# Recognizing a mixed charged and nonpolar surface on a RelE/ParE family toxin

A surface that sets basic side chains beside exposed hydrocarbon poses a double problem: a partner must displace water from the nonpolar groups without leaving the charges uncompensated. The site on this type II toxin-antitoxin system RelE/ParE family toxin, from Haloferuviridae, was of that kind, with strands rich in arginine and lysine adjoining a partly hydrophobic helical stretch. All structures and outcomes here came from computation, not from laboratory measurement.

Target sequence: MVTSYEIALHKTAERELNDLEDTKADRLRDALRDVSRHEQPTQHDKVKQLEGQRGRFRVRVGDVRAICQLDKPRVLVLKVGNRKNVYDGIDNVGDRLQA

Starting minibinder, 68 residues: ESDYQYYRRELERRFGSKLSPRQMRALLEFFAEMNALYGDDMSRAEYERMMPALVAEVDRTIARMRAQ

Folding the sequences together gives this model.
Amino acid sequence: MVTSYEIALHKTAERELNDLEDTKADRLRDALRDVSRHEQPTQHDKVKQLEGQRGRFRVRVGDVRAICQLDKPRVLVLKVGNRKNVYDGIDNVGDRLQA
Amino acid sequence: ESDYQYYRRELERRFGSKLSPRQMRALLEFFAEMNALYGDDMSRAEYERMMPALVAEVDRTIARMRAQ
Repeated sequence: MVTSYEIALHKTAERELNDLEDTKADRLRDALRDVSRHEQPTQHDKVKQLEGQRGRFRVRVGDVRAICQLDKPRVLVLKVGNRKNVYDGIDNVGDRLQA
Repeated sequence: ESDYQYYRRELERRFGSKLSPRQMRALLEFFAEMNALYGDDMSRAEYERMMPALVAEVDRTIARMRAQ
């Protein structure tokens, strides 16, 4: 059975994607499209399933990553980041603990 | 064991008695997401730079919750 997922970007991920260099952003967009068209997105070469969360996976292209949620019929892109931004978001851990 | 697994276990050791099971799960999910974004190839030195900042922020959050 062949399926295709719709890509949706969370506002945070959209902003982070727009902050990337154009070439890196385009490569990530292409990878996300390829993953969304794969019969089994979590089996894609660029995909790693994440621990502890059902349907959550990461797409990697070079030093750029996207955290995604598989939510049939959509792939929801939640966050985009790269290695140079390792400290970005640490301040948000408090929100995760208090939620 | 990998550096990721070592530091994951260190978080459990340090905060396991200070956080509820739900809060500990949220912390470990946050750490897994950080590693997914930044850290498949994260060096020991990168972990050593990051972990004090993360630990300090969790400690500050615990203090704020207890002051309520």

The binder faced the site mainly with helices 2 and 3 and the loop between them. Each variant was made by mutating the current lead, the best binder design up to that point.

## Leu37Glu and Leu54Gly

Leu37Glu with Leu54Gly came out far behind the starting design in the prediction. Leu37, in helix 2, had lain against target Arg65, Ile67 and Lys79, and Leu54, in helix 3, against target Ile90 and Val93. The variant could not be placed reliably, so its contacts were unknown, but the loss of nonpolar packing was a plausible cause.

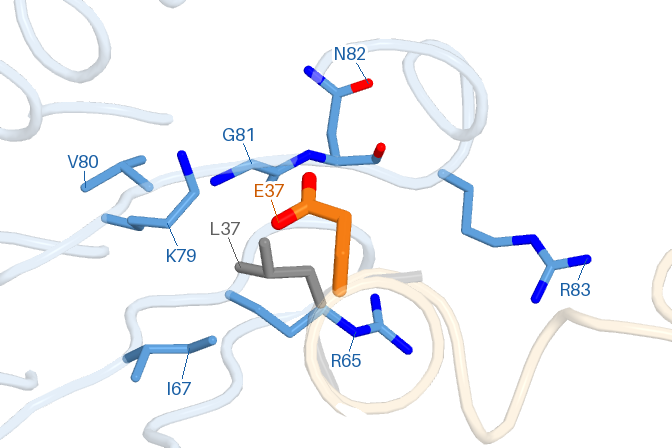
Leu37Glu, overlaid on the earlier design's pose, with the old side chain gray, the new one orange, and target residues including Arg65, Ile67 and Lys79 blue. Throughout, dashed lines are the polar contacts of just the one model drawn; only those that persist from model to model count as bonds in the text.

## Leu37Tyr and Glu57Pro

The pairing of Leu37Tyr and Glu57Pro scored below the starting design. Tyrosine kept the backbone hydrogen bond to target Arg65 but no longer reached Ile67. In helix 3, proline retained target Val93 while giving up Ile90 and Asp91. Lacking an amide hydrogen, it may also have disturbed the helix.

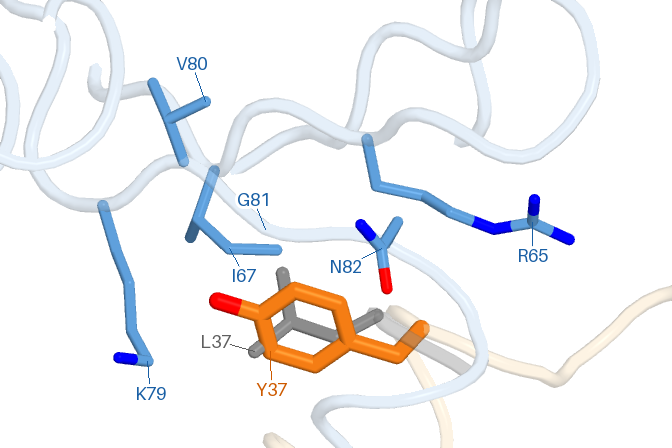
Leu37Tyr beside target Arg65, Ile67, Lys79 and Gly81.

## Met34Val and Tyr38Leu

Met34Val with Tyr38Leu, both in helix 2, was computed to be favorable and became the current lead. Met34 had only grazed target Val86 and Ile90, whereas valine settled against Val86. Leu38 kept target Arg83 and Val86, exchanging Asn82 and Asn85 for Arg65. This comparison alone could not apportion the credit.

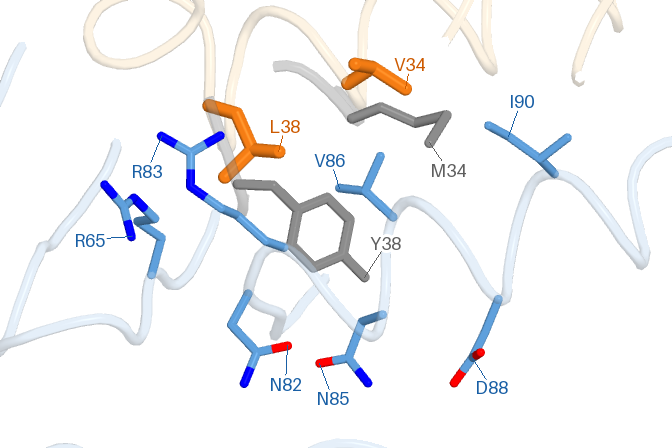
Tyr38Leu and Met34Val near target Arg65, Arg83, Val86 and Ile90.

## Arg49Ala

Arg49Ala scored about level with the current lead and was not retained. In this background neither side chain made a persistent contact from helix 3 to the target, consistent with the indifferent result.

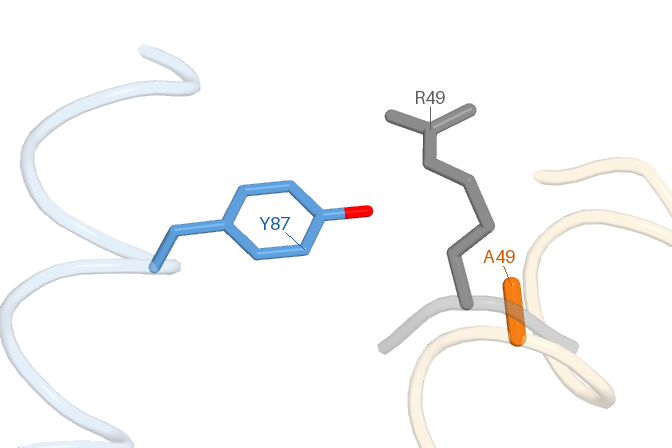
Arg49Ala with target Tyr87.

## Leu38Tyr

Leu38Tyr was predicted to strengthen binding and was carried forward. The restored tyrosine kept leucine's partners, added target Gly81 and Asn82, and hydrogen-bonded to the Asn82 backbone. A broad ring with a polar tip apparently suited this spot better than hydrocarbon alone. Binder Arg49 and Ala53 also regained target Tyr87.

The current lead now differed from the start only by Met34Val, which marked that mutation as favorable by itself. Val34 had lost its close contact with target Val86, however, so the contacts left its benefit unexplained.

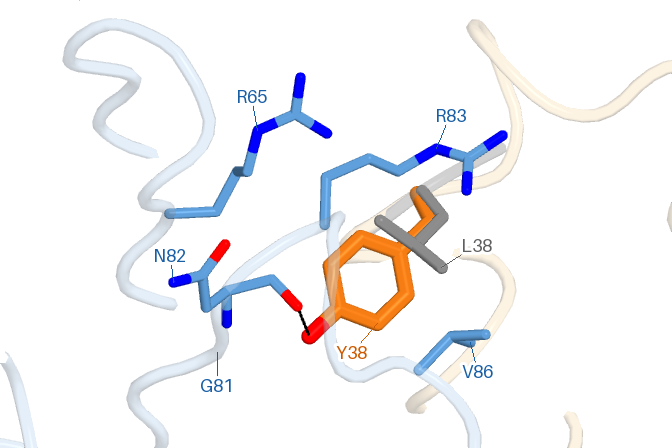
Leu38Tyr among target Arg65, Gly81, Asn82, Arg83 and Val86.

## Ala26Gln and Asp41Trp

Combining Ala26Gln with Asp41Trp gave a variant far inferior by the score. Position 26, in helix 2, touched target Arg96 either way. In the loop, Asp41 had formed salt bridges with target Arg60 and Arg65, while tryptophan merely rested on Arg83. Removing a counterion from this arginine cluster was probably costly.

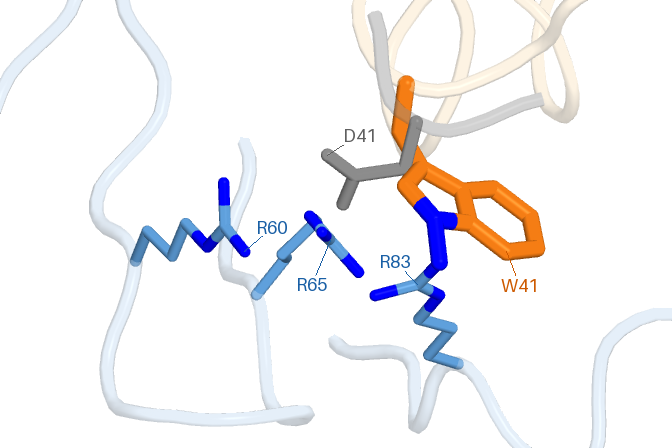
Asp41Trp facing target Arg60, Arg65 and Arg83.

## Gln23Ala

Gln23Ala left the prediction essentially unchanged, and the current lead stood. Alanine reached target Leu97 from helix 2 just as glutamine had, suggesting that the amide contributed little.

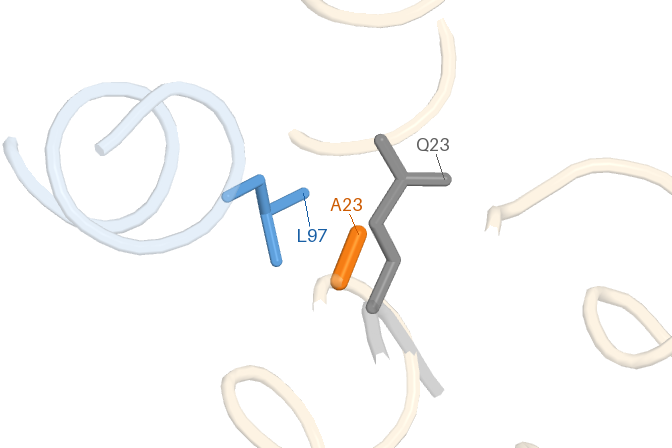
Gln23Ala next to target Leu97.

## Ala26Tyr and Tyr38Gln

Together, Ala26Tyr and Tyr38Gln were predicted to weaken binding greatly. Position 26 again stayed on target Arg96. Gln38 found hydrogen bonds to target Arg83 and Lys84 but relinquished Arg65, Gly81 and Asn82, and binder Glu33 lost its salt bridge to target Lys79. Hydrogen bonding seemed no substitute for the ring, although bulk at position 26 may have shared the blame.

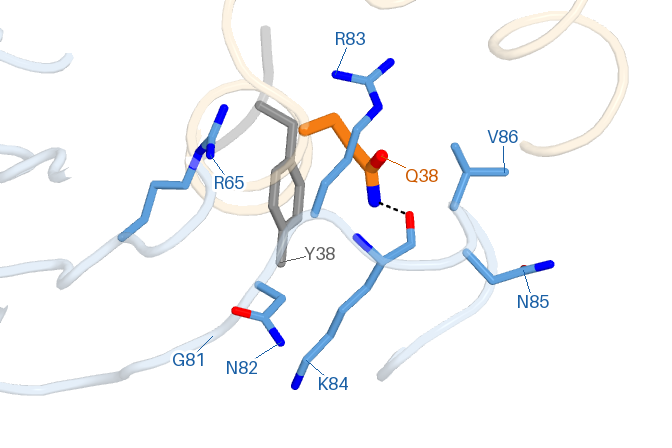
Tyr38Gln with target Arg65 and the segment from Gly81 to Val86.

## Glu46Gln

Glu46Gln scored far below the current lead. This helix 3 glutamate had formed a salt bridge with target Arg83; glutamine held no lasting contact, and binder Arg49 and Ala53 let go of target Tyr87. Since the two side chains are nearly the same size, this single mutation pointed to the negative charge as the important property.

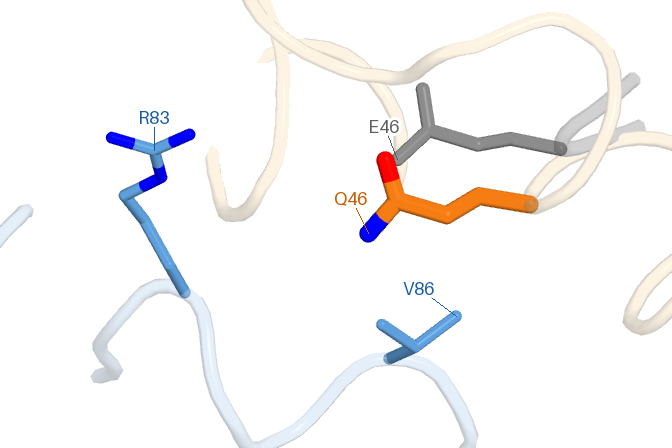
Glu46Gln near target Arg83 and Val86.

## Arg49Tyr and Met50Val

Arg49Tyr with Met50Val, neighbors in helix 3, was computed to be strongly unfavorable. Both new side chains leaned on target Tyr87, where Arg49 had made a backbone hydrogen bond and Met50 only a glancing contact. That bond disappeared, as did the contact of binder Ala53 with the same ring. Valine's low helix propensity may have added to the cost.

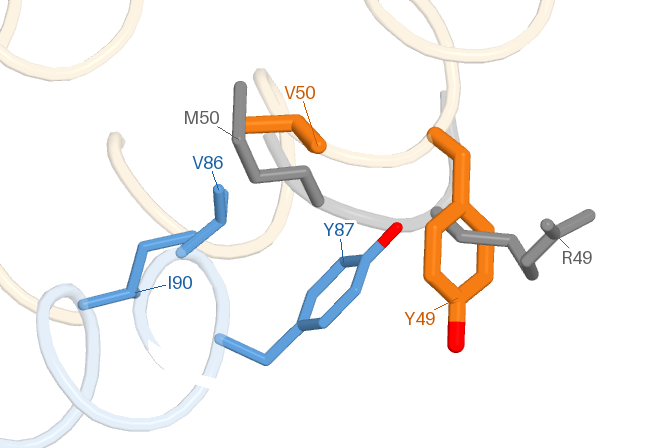
Met50Val and Arg49Tyr beside target Val86, Tyr87 and Ile90.

## Ala36Leu and Glu46Tyr

The variant bearing Ala36Leu and Glu46Tyr came out behind in the prediction. In helix 2, leucine added target Leu50 to alanine's contact with Ile67, but Tyr46 only brushed target Arg83. The missing salt bridge was again the likely liability, perhaps partly offset by the extra packing.

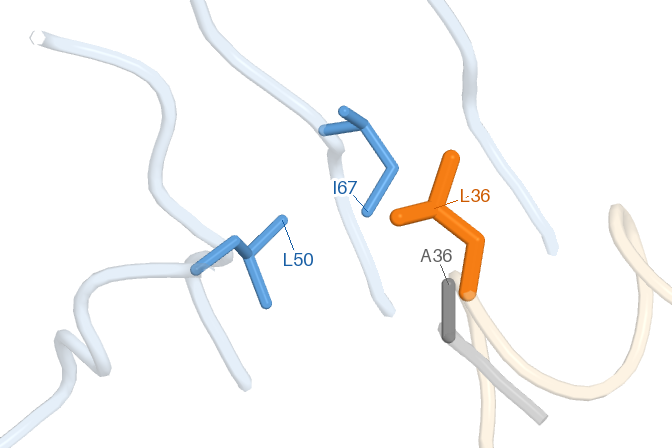
Ala36Leu with target Leu50 and Ile67.

## Leu37Glu and Thr61Val

By the score, Leu37Glu with Thr61Val was far inferior. Thr61, in helix 3, had met target Gly94, Leu97 and Gln98, but no dependable model of the new complex emerged. Both variants containing Leu37Glu had now behaved this way, suggesting that a carboxylate was poorly tolerated against target Ile67 despite the basic residues nearby.

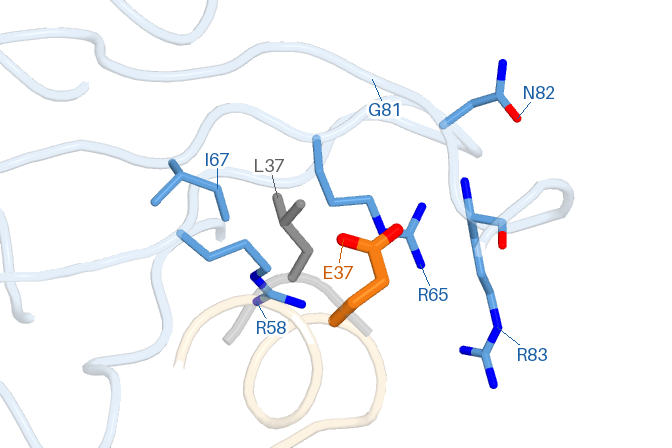
Leu37Glu amid target Arg58, Arg65, Ile67 and Arg83.

## Pro52Glu and Ala53Leu

Pro52Glu with Ala53Leu came out ahead in the prediction, giving a new current lead. Position 52 had no settled target contact before or after, while leucine offered target Tyr87 a larger nonpolar surface than alanine had. Binder Asp41 gained a salt bridge to target Arg83, and binder Glu46 a backbone hydrogen bond to target Tyr87. Better coverage of the ring, relief from a proline in helix 3, or both could have been responsible.

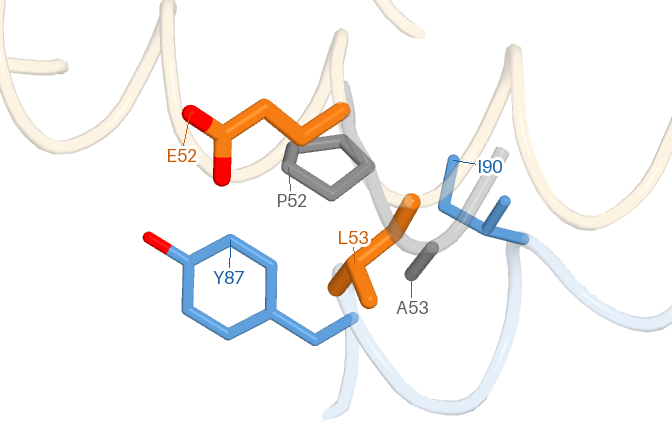
Ala53Leu and Pro52Glu with target Tyr87 and Ile90.

## Glu57Arg and Gln68His

Glu57Arg plus Gln68His was predicted to weaken binding. Arginine replaced a like-charge approach to target Asp91 with a salt bridge, ordinarily an attractive exchange. Meanwhile the binder's terminal residue lost a faint contact with target Gln98, and binder Glu33 lost its salt bridge to target Lys79. The contacts at the mutated positions did not explain the result.

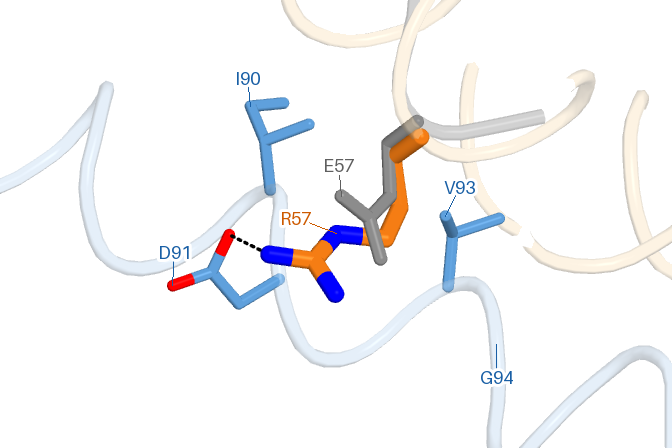
Glu57Arg opposite target Ile90, Asp91, Val93 and Gly94.

## Asp41Leu and Met50Val

With Asp41Leu and Met50Val, the design scored far below the current lead. Valine kept methionine's contacts with target Tyr87 and Ile90 and added Val86. Leu41 touched target Arg65 but could not replace the salt bridges to Arg60, Arg65 and Arg83. Lost charge was the more evident cause, though neither mutation was tested alone.

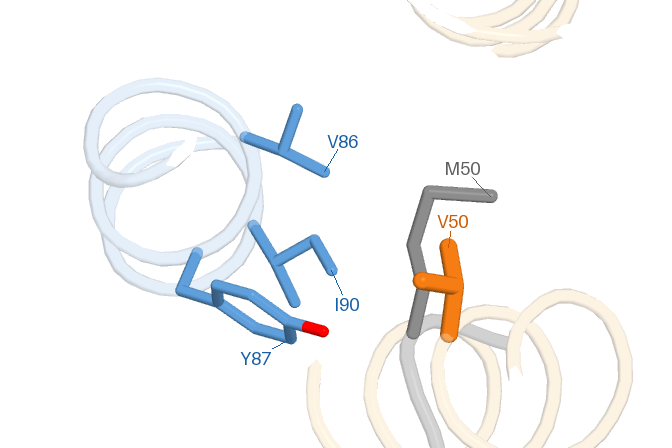
Met50Val against target Val86, Tyr87 and Ile90.

## Phe30Ile and Leu54Ile

Phe30Ile with Leu54Ile was computed to be highly unfavorable. From helix 2, Phe30 had spanned target Ile90, Asn92, Val93 and Arg96, whereas isoleucine reached only Val93 and Arg96. Ile54 kept target Ile90 but lost Val93. Both replacements were hydrophobic, so size and shape appeared to matter here.

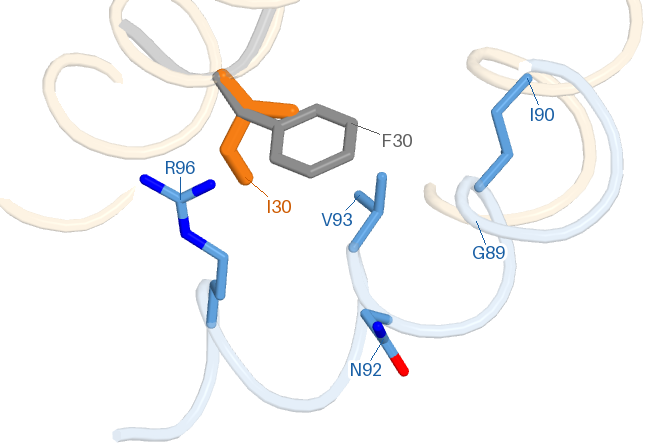
Phe30Ile alongside target Ile90, Asn92, Val93 and Arg96.

## Gln23Phe and Ala36Met

The prediction put Gln23Phe with Ala36Met far behind. Phe23 lay on target Leu97 and Gln98, where glutamine had hardly touched, and Met36 extended beyond target Leu50 to Ile67. Yet binder Asp41 lost its salt bridge to target Arg83, and binder Glu46 its hydrogen bond to target Tyr87. The added bulk may have shifted the fit.

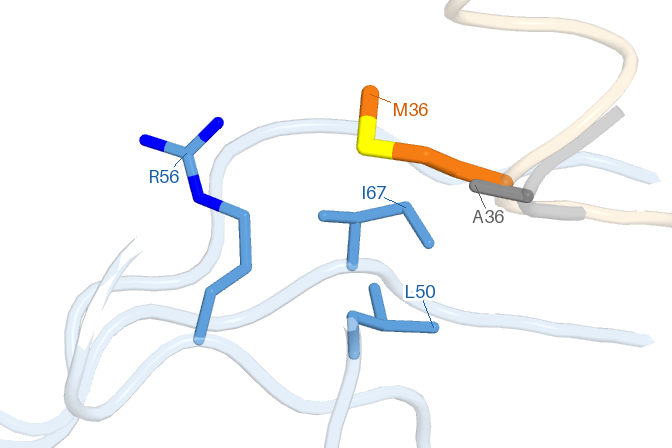
Ala36Met near target Leu50, Arg56 and Ile67.

## Val34Glu and Leu54Phe

Val34Glu with Leu54Phe was inferior by the score. Glu34 formed a new salt bridge with target Lys79, and Phe54 kept leucine's partners, target Ile90 and Val93. However, binder Met50 parted from target Ile90 and binder Val58 from target Leu97, possibly because the larger ring crowded its neighbors.

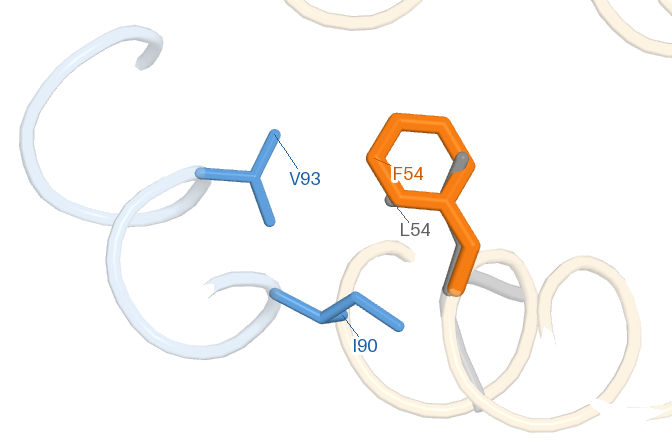
Leu54Phe with target Ile90 and Val93.

## The resulting design and the preferences of the site

The best design carried Met34Val, Pro52Glu and Ala53Leu. It scored far above the start, and its interface was modelled with confidence.

Final sequence: ESDYQYYRRELERRFGSKLSPRQMRALLEFFAEVNALYGDDMSRAEYERMMELLVAEVDRTIARMRAQ

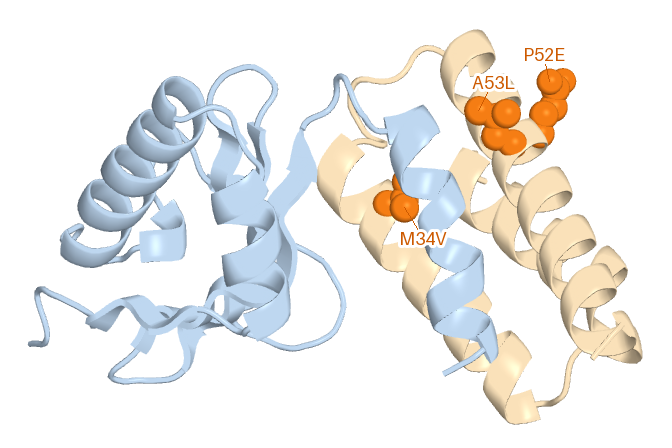
The whole final complex, with the target pale blue, the binder pale orange and the side chains that differ from the start as orange spheres.

Against the target's basic region, the predictions favored carboxylates at particular binder positions: Glu46 for target Arg83, the clearest case, and Asp41 for target Arg60, Arg65 and Arg83. Binder Glu33 and Asp40 also formed salt bridges but were never mutated. Amid these charges, the preferred binder residues were a nonpolar Leu37, against target Ile67, and Tyr38, combining aromatic packing with a hydrogen bond.

Along the target's helical stretch from Tyr87 to Leu97, the predictions favored closely fitted hydrophobic groups: binder Phe30, Met50, Leu53 and Leu54, although this evidence came from paired mutations. Valine was preferred to methionine at binder position 34, while positions 23 and 49 tolerated alanine where tested. The predictions counseled against neutralizing position 41 or 46, charging position 37, removing the ring at 30 or 38, and adding bulk or a new salt bridge at the expense of existing contacts.